The binder covers a surface made mostly of loops, edged by strands and short stretches of helix, on a heavy-metal-associated domain-containing protein from Capnocytophaga leadbetteri. All structures and binding effects described here are computed, and however reasonable they look, none has been measured.

Target sequence: MKTRILLWVVLSFLGLATVNAQQAPNKSKKVTFAVGGNCEQCKARIEKAAYKVKGVKSANWDIKSGNMTLIFDERKCSEADVQKAIAKVGHDAGKERADDEVYNKLHQCCLYERLP

Starting nanobody (VHH): EVQLVESGGGLVQAGGSLRLFCAASGFTFDFRYMAWLRQAPGKRREWVADIKSPGYTNYADSVKDRFTISRDNAKNTVSLQMNSLKPEDTAIYFCARVYNIFGPEELTDDAAIVYWGQGTQVTVSS

Predicted starting complex, target first:
């Protein structure tokens, strides 16, 4: 009786521990990803697109490094949602590629060197 | 045809200065992401400095505050001013046109390079 109860309690705790290991959504998740762009017009377009995604708290694309620093609410959006929004306005973002037609309509100073 | 031609290399004593030039032709230069890379004997190629079209720049930590990258869009040139030179700066220096989606630390990957030149030798004696 005691050994069977002890084994049952240990299995229950192991089960609860594995269930409890799942993390809650992060309301202020911070990520960094590359975004193609050259200039301040690119910065304005990229950041505006990111801020249109519900759940974005902060979006700063640094021209010098080419990196977006993004803070967002995981309950409302994902990193991929923001990358897709940026790509829709002509800027390759992380793994999301902008449509060629949208890219080619950018101003000449915004035609950054894309991967083939 | 696309060409990147480096010049200004040579022998210089430690603590000295040197200015490298890269003449670009065969493409629309004004908005391209350009970099200086270097390779010492028996070592991997490393990123030195890079510049985007409006003059936004990045530098490797080993050269920060000693080297200055600049561009002259009217002359289609990229320059590298190298001050306070050290023997460990001895290398072949390459001018490169690079893809924008790669960050500075990835610019040594061949996949990041659109075109690169033949290089110019810089030798710093102690």
């Amino acid at each position: 009786m005691k050994t069977r109860i002890l084994l049952w309690v240990v299995l229950s705790f192991l089960g609860l521990a594995t269930v409890n290991a799942q993390q809650a959504p992060n309301k202020s998740k911070k990520v960094t990803f590359a975004v193609g762009g050259n200039c301040e017009q690119c910065k304005a377009r990229i950041e505006k697109a990111a801020y249109k995604v519900k759940g974005v708290k902060s979006a700063n694309w640094d021209i010098k490094s080419g990196n977006m620093t993004l803070i967002f609410d995981e309950r409302k959006c994902s990193e991929a949602d923001v990358q897709k929004a940026i790509a829709k306005v002509g800027h390759d973002a992380g793994k999301e590629r902008a449509d060629d037609e949208v890219y080619n309509k950018l101003h000449q100073c915004c035609l950054y060197e894309r991967l083939p | 045809e696309v060409q990147l031609v480096e010049s200004g290399g040579g022998l210089v004593q430690a603590g000295g200065s040197l200015r490298l030039f890269c003449a670009a032709s065969g493409f629309t230069f004004d908005f391209r992401y350009m970099a200086w890379l270097r390779q010492a004997p028996g070592k991997r190629r490393e990123w030195v400095a890079d510049i985007k079209s409006p003059g936004y720049t990045n530098y490797a930590d080993s050269v920060k505050d000693r080297f200055t990258i600049s561009r002259d869009n009217a002359k289609n040139t990229v320059s590298l001013q190298m001050n306070s030179l050290k023997p460990e700066d001895t290398a072949i220096y390459f001018c490169a046109r690079v893809y924008n989606i790669f960050g500075p630390e990835e610019l040594t990957d061949d996949a990041a390079i659109v075109y690169w030149g033949q290089g110019t030798q810089v030798t710093v004696s102690s």

Numbering runs sequentially along each chain, and residues belong to the nanobody unless marked as the target's. Each candidate is compared with the parent sequence, the best design up to that point.

## Candidate 1

Problem: What does F31N in CDR1 do?

Solution: The modelled interaction gets stronger, and F31N is kept. F31 rests against target Q108 and C109. The smaller, polar asparagine lies against target N38 and C109, keeps the backbone hydrogen bond to the former and adds a bond to the latter's backbone. That bond may explain the gain, along with new contacts from T28 and S53.

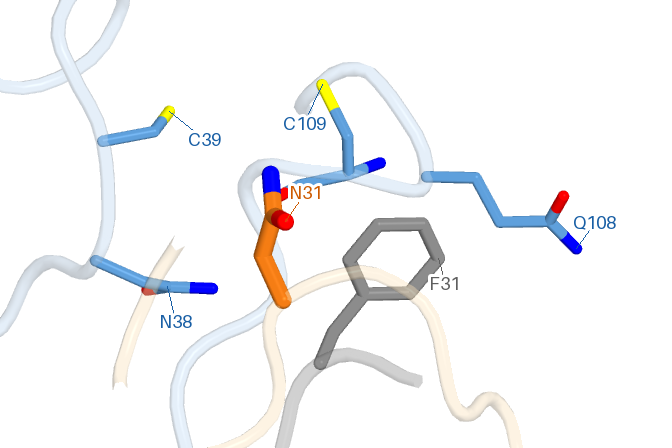
F31N, with the old side chain gray, the new one orange, and target N38, C39, Q108 and C109 blue. Dashes in these pictures mark polar contacts in a single prediction; the text follows the consensus of the predictions, so the two can differ.

## Candidate 2

Problem: How does Y33R+P54A+A111D fare, with one mutation in each CDR?

Solution: It is a better predicted binder and becomes the parent sequence. Positions 33 and 111 have no lasting target contact before or after, and A54 only grazes target N38 and C39. K52 gains a hydrogen bond to the backbone of target G37, but N31 loses its hydrogen bonds and T28 its contact. These changes do not clearly explain the improvement.

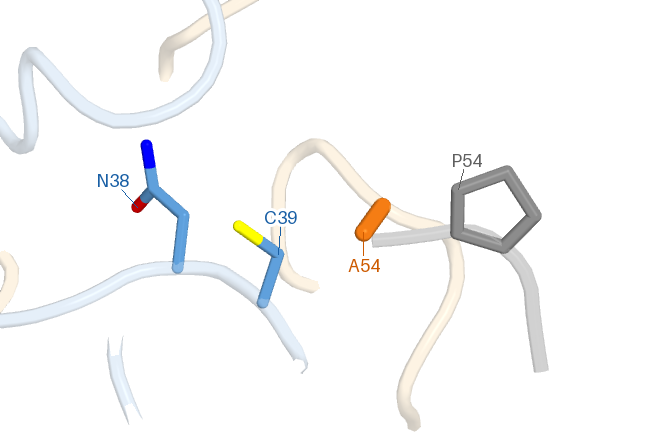
P54A beside target N38 and C39.

## Candidate 3

Problem: What follows from R97K+I101W in CDR3?

Solution: Computed binding goes down sharply, and the nanobody cannot be placed reliably. In the parent sequence, R97 forms a salt bridge with target E113, while I101 nestles against target A34, D92 and L115. Lysine keeps the charge with less reach, and tryptophan adds much bulk, so either could be responsible.

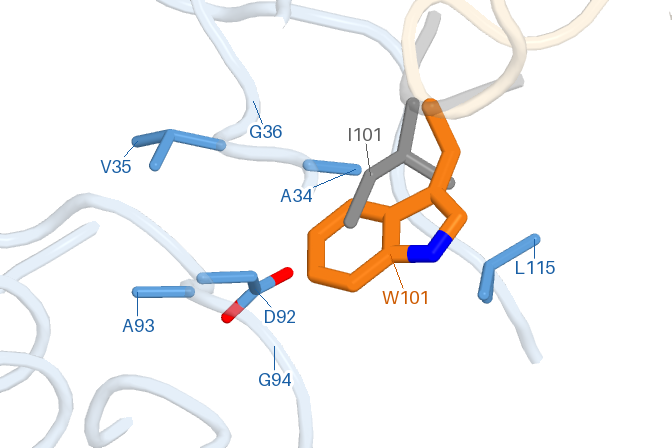
I101W with target A34, D92 and L115.

## Candidate 4

Problem: What happens with I101Y alone?

Solution: The modelled interaction gets much weaker. Tyrosine retains isoleucine's partners and adds packing and a hydrogen bond at target G94, so the contacts do not account for the loss. Perhaps an aromatic ring fits this spot poorly.

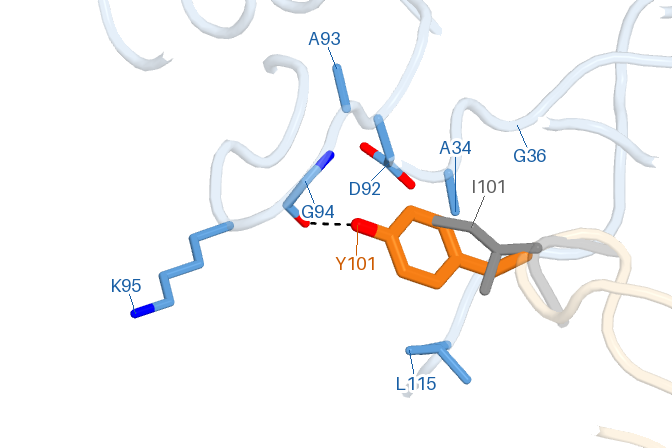
I101Y among target A34, D92, G94 and L115.

## Candidate 5

Problem: How does R32K+T57S+N58D, in CDR1 and CDR2, compare?

Solution: This is a far poorer predicted binder, with no trustworthy bound structure. Beforehand, R32 pairs with target E113, T57 brushes target K64, and N58 hydrogen-bonds to that lysine's backbone. Aspartate lacks asparagine's donor group and might break this bond, though its effect is not isolated.

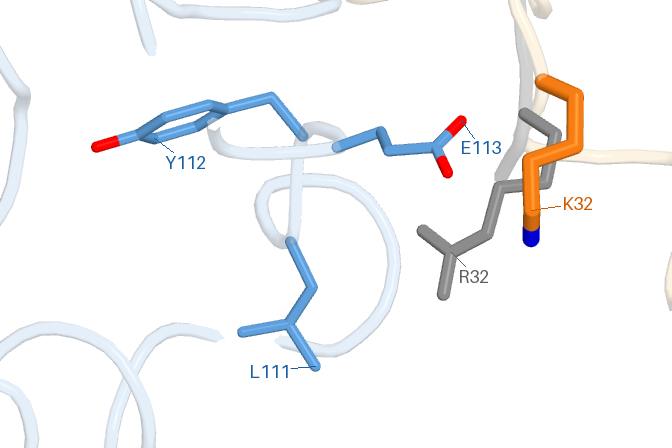
R32K near target L111, Y112 and E113.

## Candidate 6

Problem: What is the effect of Y56R+Y99D, in CDR2 and CDR3?

Solution: Computed binding falls steeply, leaving the pose uncertain. Y56 normally hydrogen-bonds to target E40 and leans on target I63 and K64, while Y99 lies along target E113 to P116. Losing both rings probably costs packing, and D99 may also repel target E113.

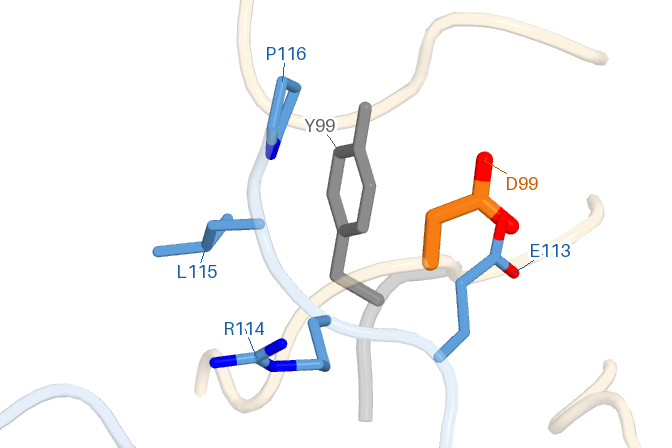
Y99D, overlaid on the parent sequence's pose, with target E113, R114, L115 and P116.

## Candidate 7

Problem: Where does K52Y+T57Q+N58Q in CDR2 lead?

Solution: It gives a much weaker modelled interaction and no dependable pose. In the parent sequence, K52 hydrogen-bonds to the backbone of target G37 and I63, and N58 to that of target K64, which T57 just skims. Such bonds need precise geometry, which a ring or a longer amide may not supply.

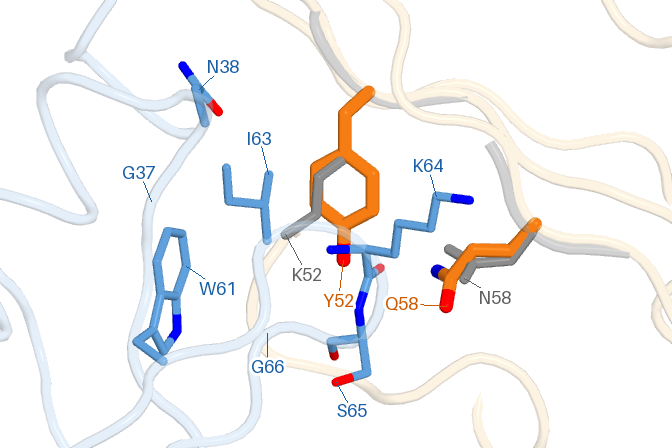
K52Y and N58Q, superimposed on the parent sequence's pose, with target G37, I63 and K64.

## Candidate 8

Problem: What does F29I+G103Y, in CDR1 and CDR3, change?

Solution: Computed binding goes up, and both mutations are carried forward. G103 hardly meets target S65, whereas tyrosine lies against the target's strand residues A34 and N67, hydrogen-bonding to the first through its backbone and also to the second. Position 29 makes no persistent contact either way, so Y103 is the likelier contributor, although this pair alone cannot establish that.

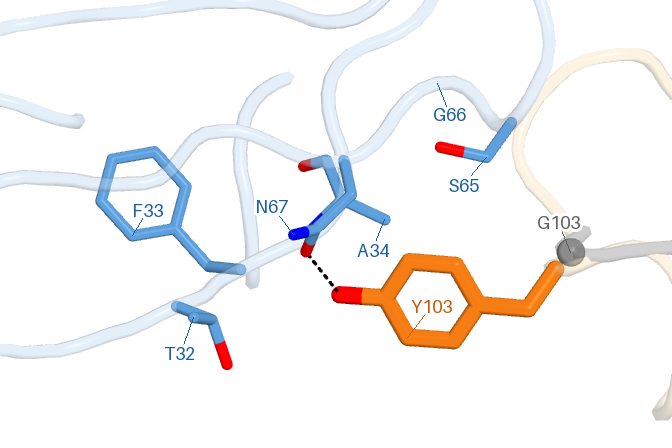
G103Y beside target A34, S65 and N67.

## Candidate 9

Problem: How does I101V affect the prediction?

Solution: The candidate is a much poorer predicted binder. Valine, only one carbon smaller, still touches target L115 but loses target A34 and D92. Isoleucine's extra length appears necessary to span this patch.

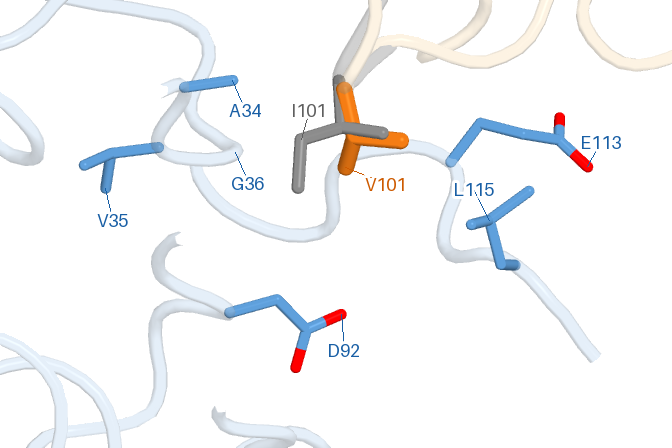
I101V with target A34, D92 and L115.

## Candidate 10

Problem: What comes of R97Q+N100L+Y103R in CDR3?

Solution: The modelled interaction weakens greatly. Neutral Q97 gives up the salt bridge to target E113. L100 sits against target G36, G37 and Y112 but lacks asparagine's hydrogen bonds to target G37, N38 and E113. R103 holds target N67 while releasing target A34, and Y99 slips off target P116. Any of these losses could matter.

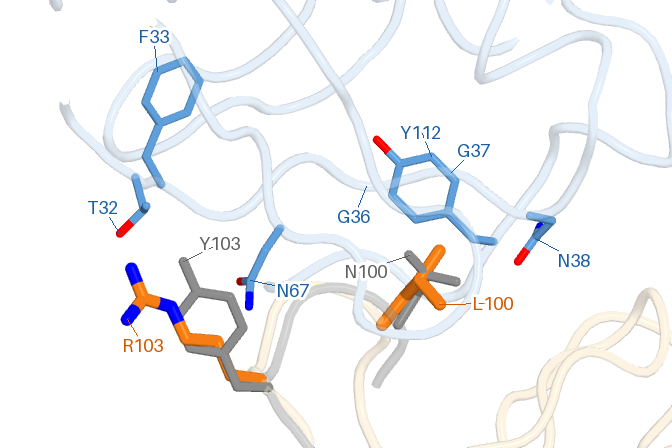
N100L and Y103R with target G37, N38, N67 and Y112.

## Candidate 11

Problem: How does R32Y+I101Q perform?

Solution: There is a large drop in computed binding. Y32 makes fuller contact with target E113 than R32 now does, and K52 gains contact with target K64. However, Q101 trades target A34, D92 and L115 for target G36, and N100 loses its backbone bond to target E113. Polar glutamine is plausibly a poor substitute for isoleucine's hydrophobic packing.

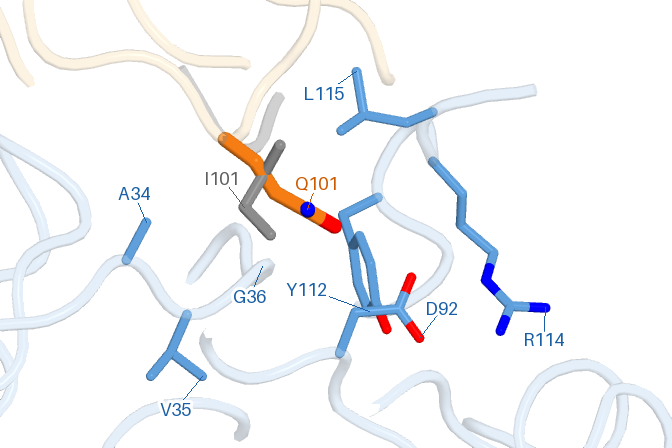
I101Q among target A34, G36, D92 and L115.

## Candidate 12

Problem: What results from T28P+Y103D, in CDR1 and CDR3?

Solution: A far poorer predicted binder results. Neither residue at position 28 engages the target steadily. D103 keeps a hydrogen bond to target N67 but loses the ring's packing and the bond to target A34, which seems the likelier cause.

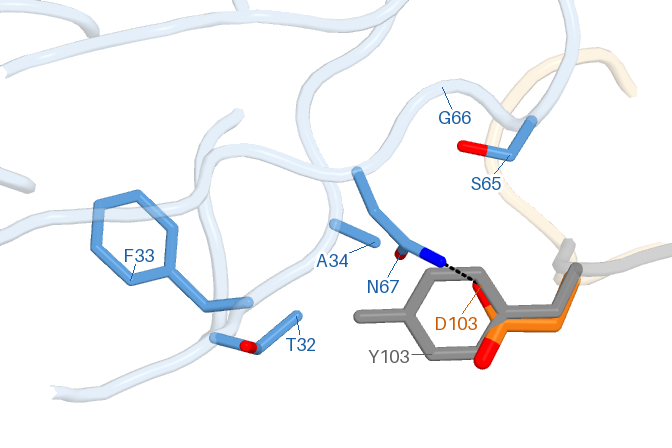
Y103D near target A34 and N67.

## Candidate 13

Problem: What does Y103T do by itself?

Solution: Computed binding goes down. The short threonine only brushes target S65 and N67, replacing neither tyrosine's packing nor its hydrogen bonds. This single mutation supports a contribution from Y103 itself.

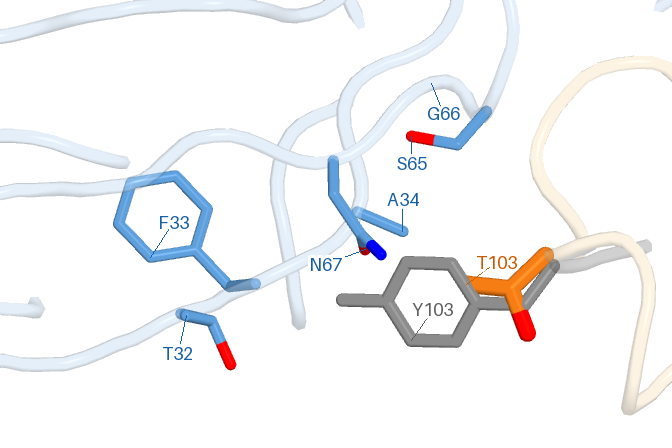
Y103T with target A34, S65 and N67.

## Candidate 14

Problem: How does the model respond to T57E+R97H?

Solution: The modelled interaction becomes far weaker. Despite its negative charge, E57 stays as marginal to target K64 as threonine is. H97 reduces the salt bridge with target E113 to a hydrogen bond, and N100 loses its backbone bond to the same residue. The shorter, mostly neutral histidine is the more probable cause.

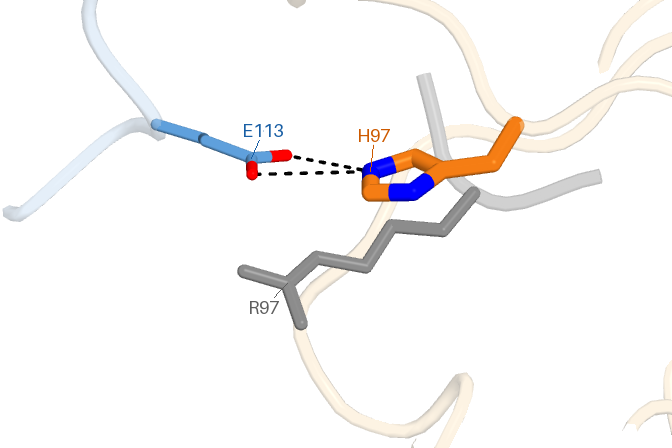
R97H beside target E113.

## Candidate 15

Problem: What is the outcome of N31W+N100H?

Solution: Computed binding declines markedly. Where N31 now makes only glancing contacts, W31 meets target C109 and L111 and bonds through its backbone to target N38. H100 retains links to target N38, Y112 and E113 and adds others, but loses the bond to target G37. That loss or the added bulk may matter, though the contacts give no clear explanation.

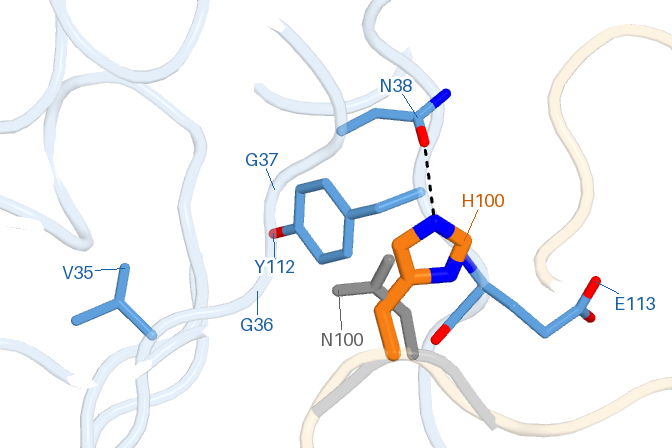
N100H with target G37, N38, Y112 and E113.

## What the target wants

The best design is candidate 8, which carries F29I+F31N+Y33R+P54A+G103Y+A111D. It is a far better predicted binder than the start, and its interface is modelled with confidence.

Final sequence: EVQLVESGGGLVQAGGSLRLFCAASGFTIDNRRMAWLRQAPGKRREWVADIKSAGYTNYADSVKDRFTISRDNAKNTVSLQMNSLKPEDTAIYFCARVYNIFYPEELTDDDAIVYWGQGTQVTVSS

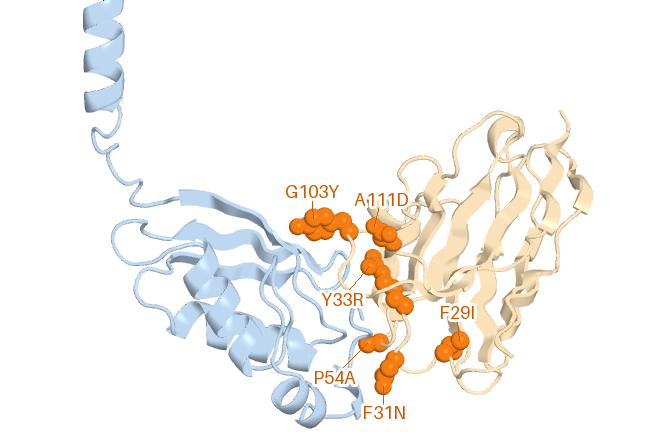
The final complex, with the target pale blue, the binder pale orange, and side chains that differ from the start as orange spheres.

In CDR3, the predictions favor arginine at 97 to pair with target E113, tyrosine at 99 along target E113 to P116, and asparagine at 100 to bond with target G37 and N38. Single mutations give the firmest evidence for isoleucine at 101, spanning target A34, D92 and L115, and tyrosine at 103, against target A34 and N67. In CDR1, asparagine is preferred over phenylalanine at 31.

In CDR2, the predictions favor keeping K52 and N58 as hydrogen-bond partners for the target's backbone, and Y56 as a ring that also bonds to target E40, although these are tested only in combinations. They argue against shrinking I101 or making it aromatic, exchanging interface tyrosines for charged or short side chains, and assuming that a similar residue or an extra contact is safe.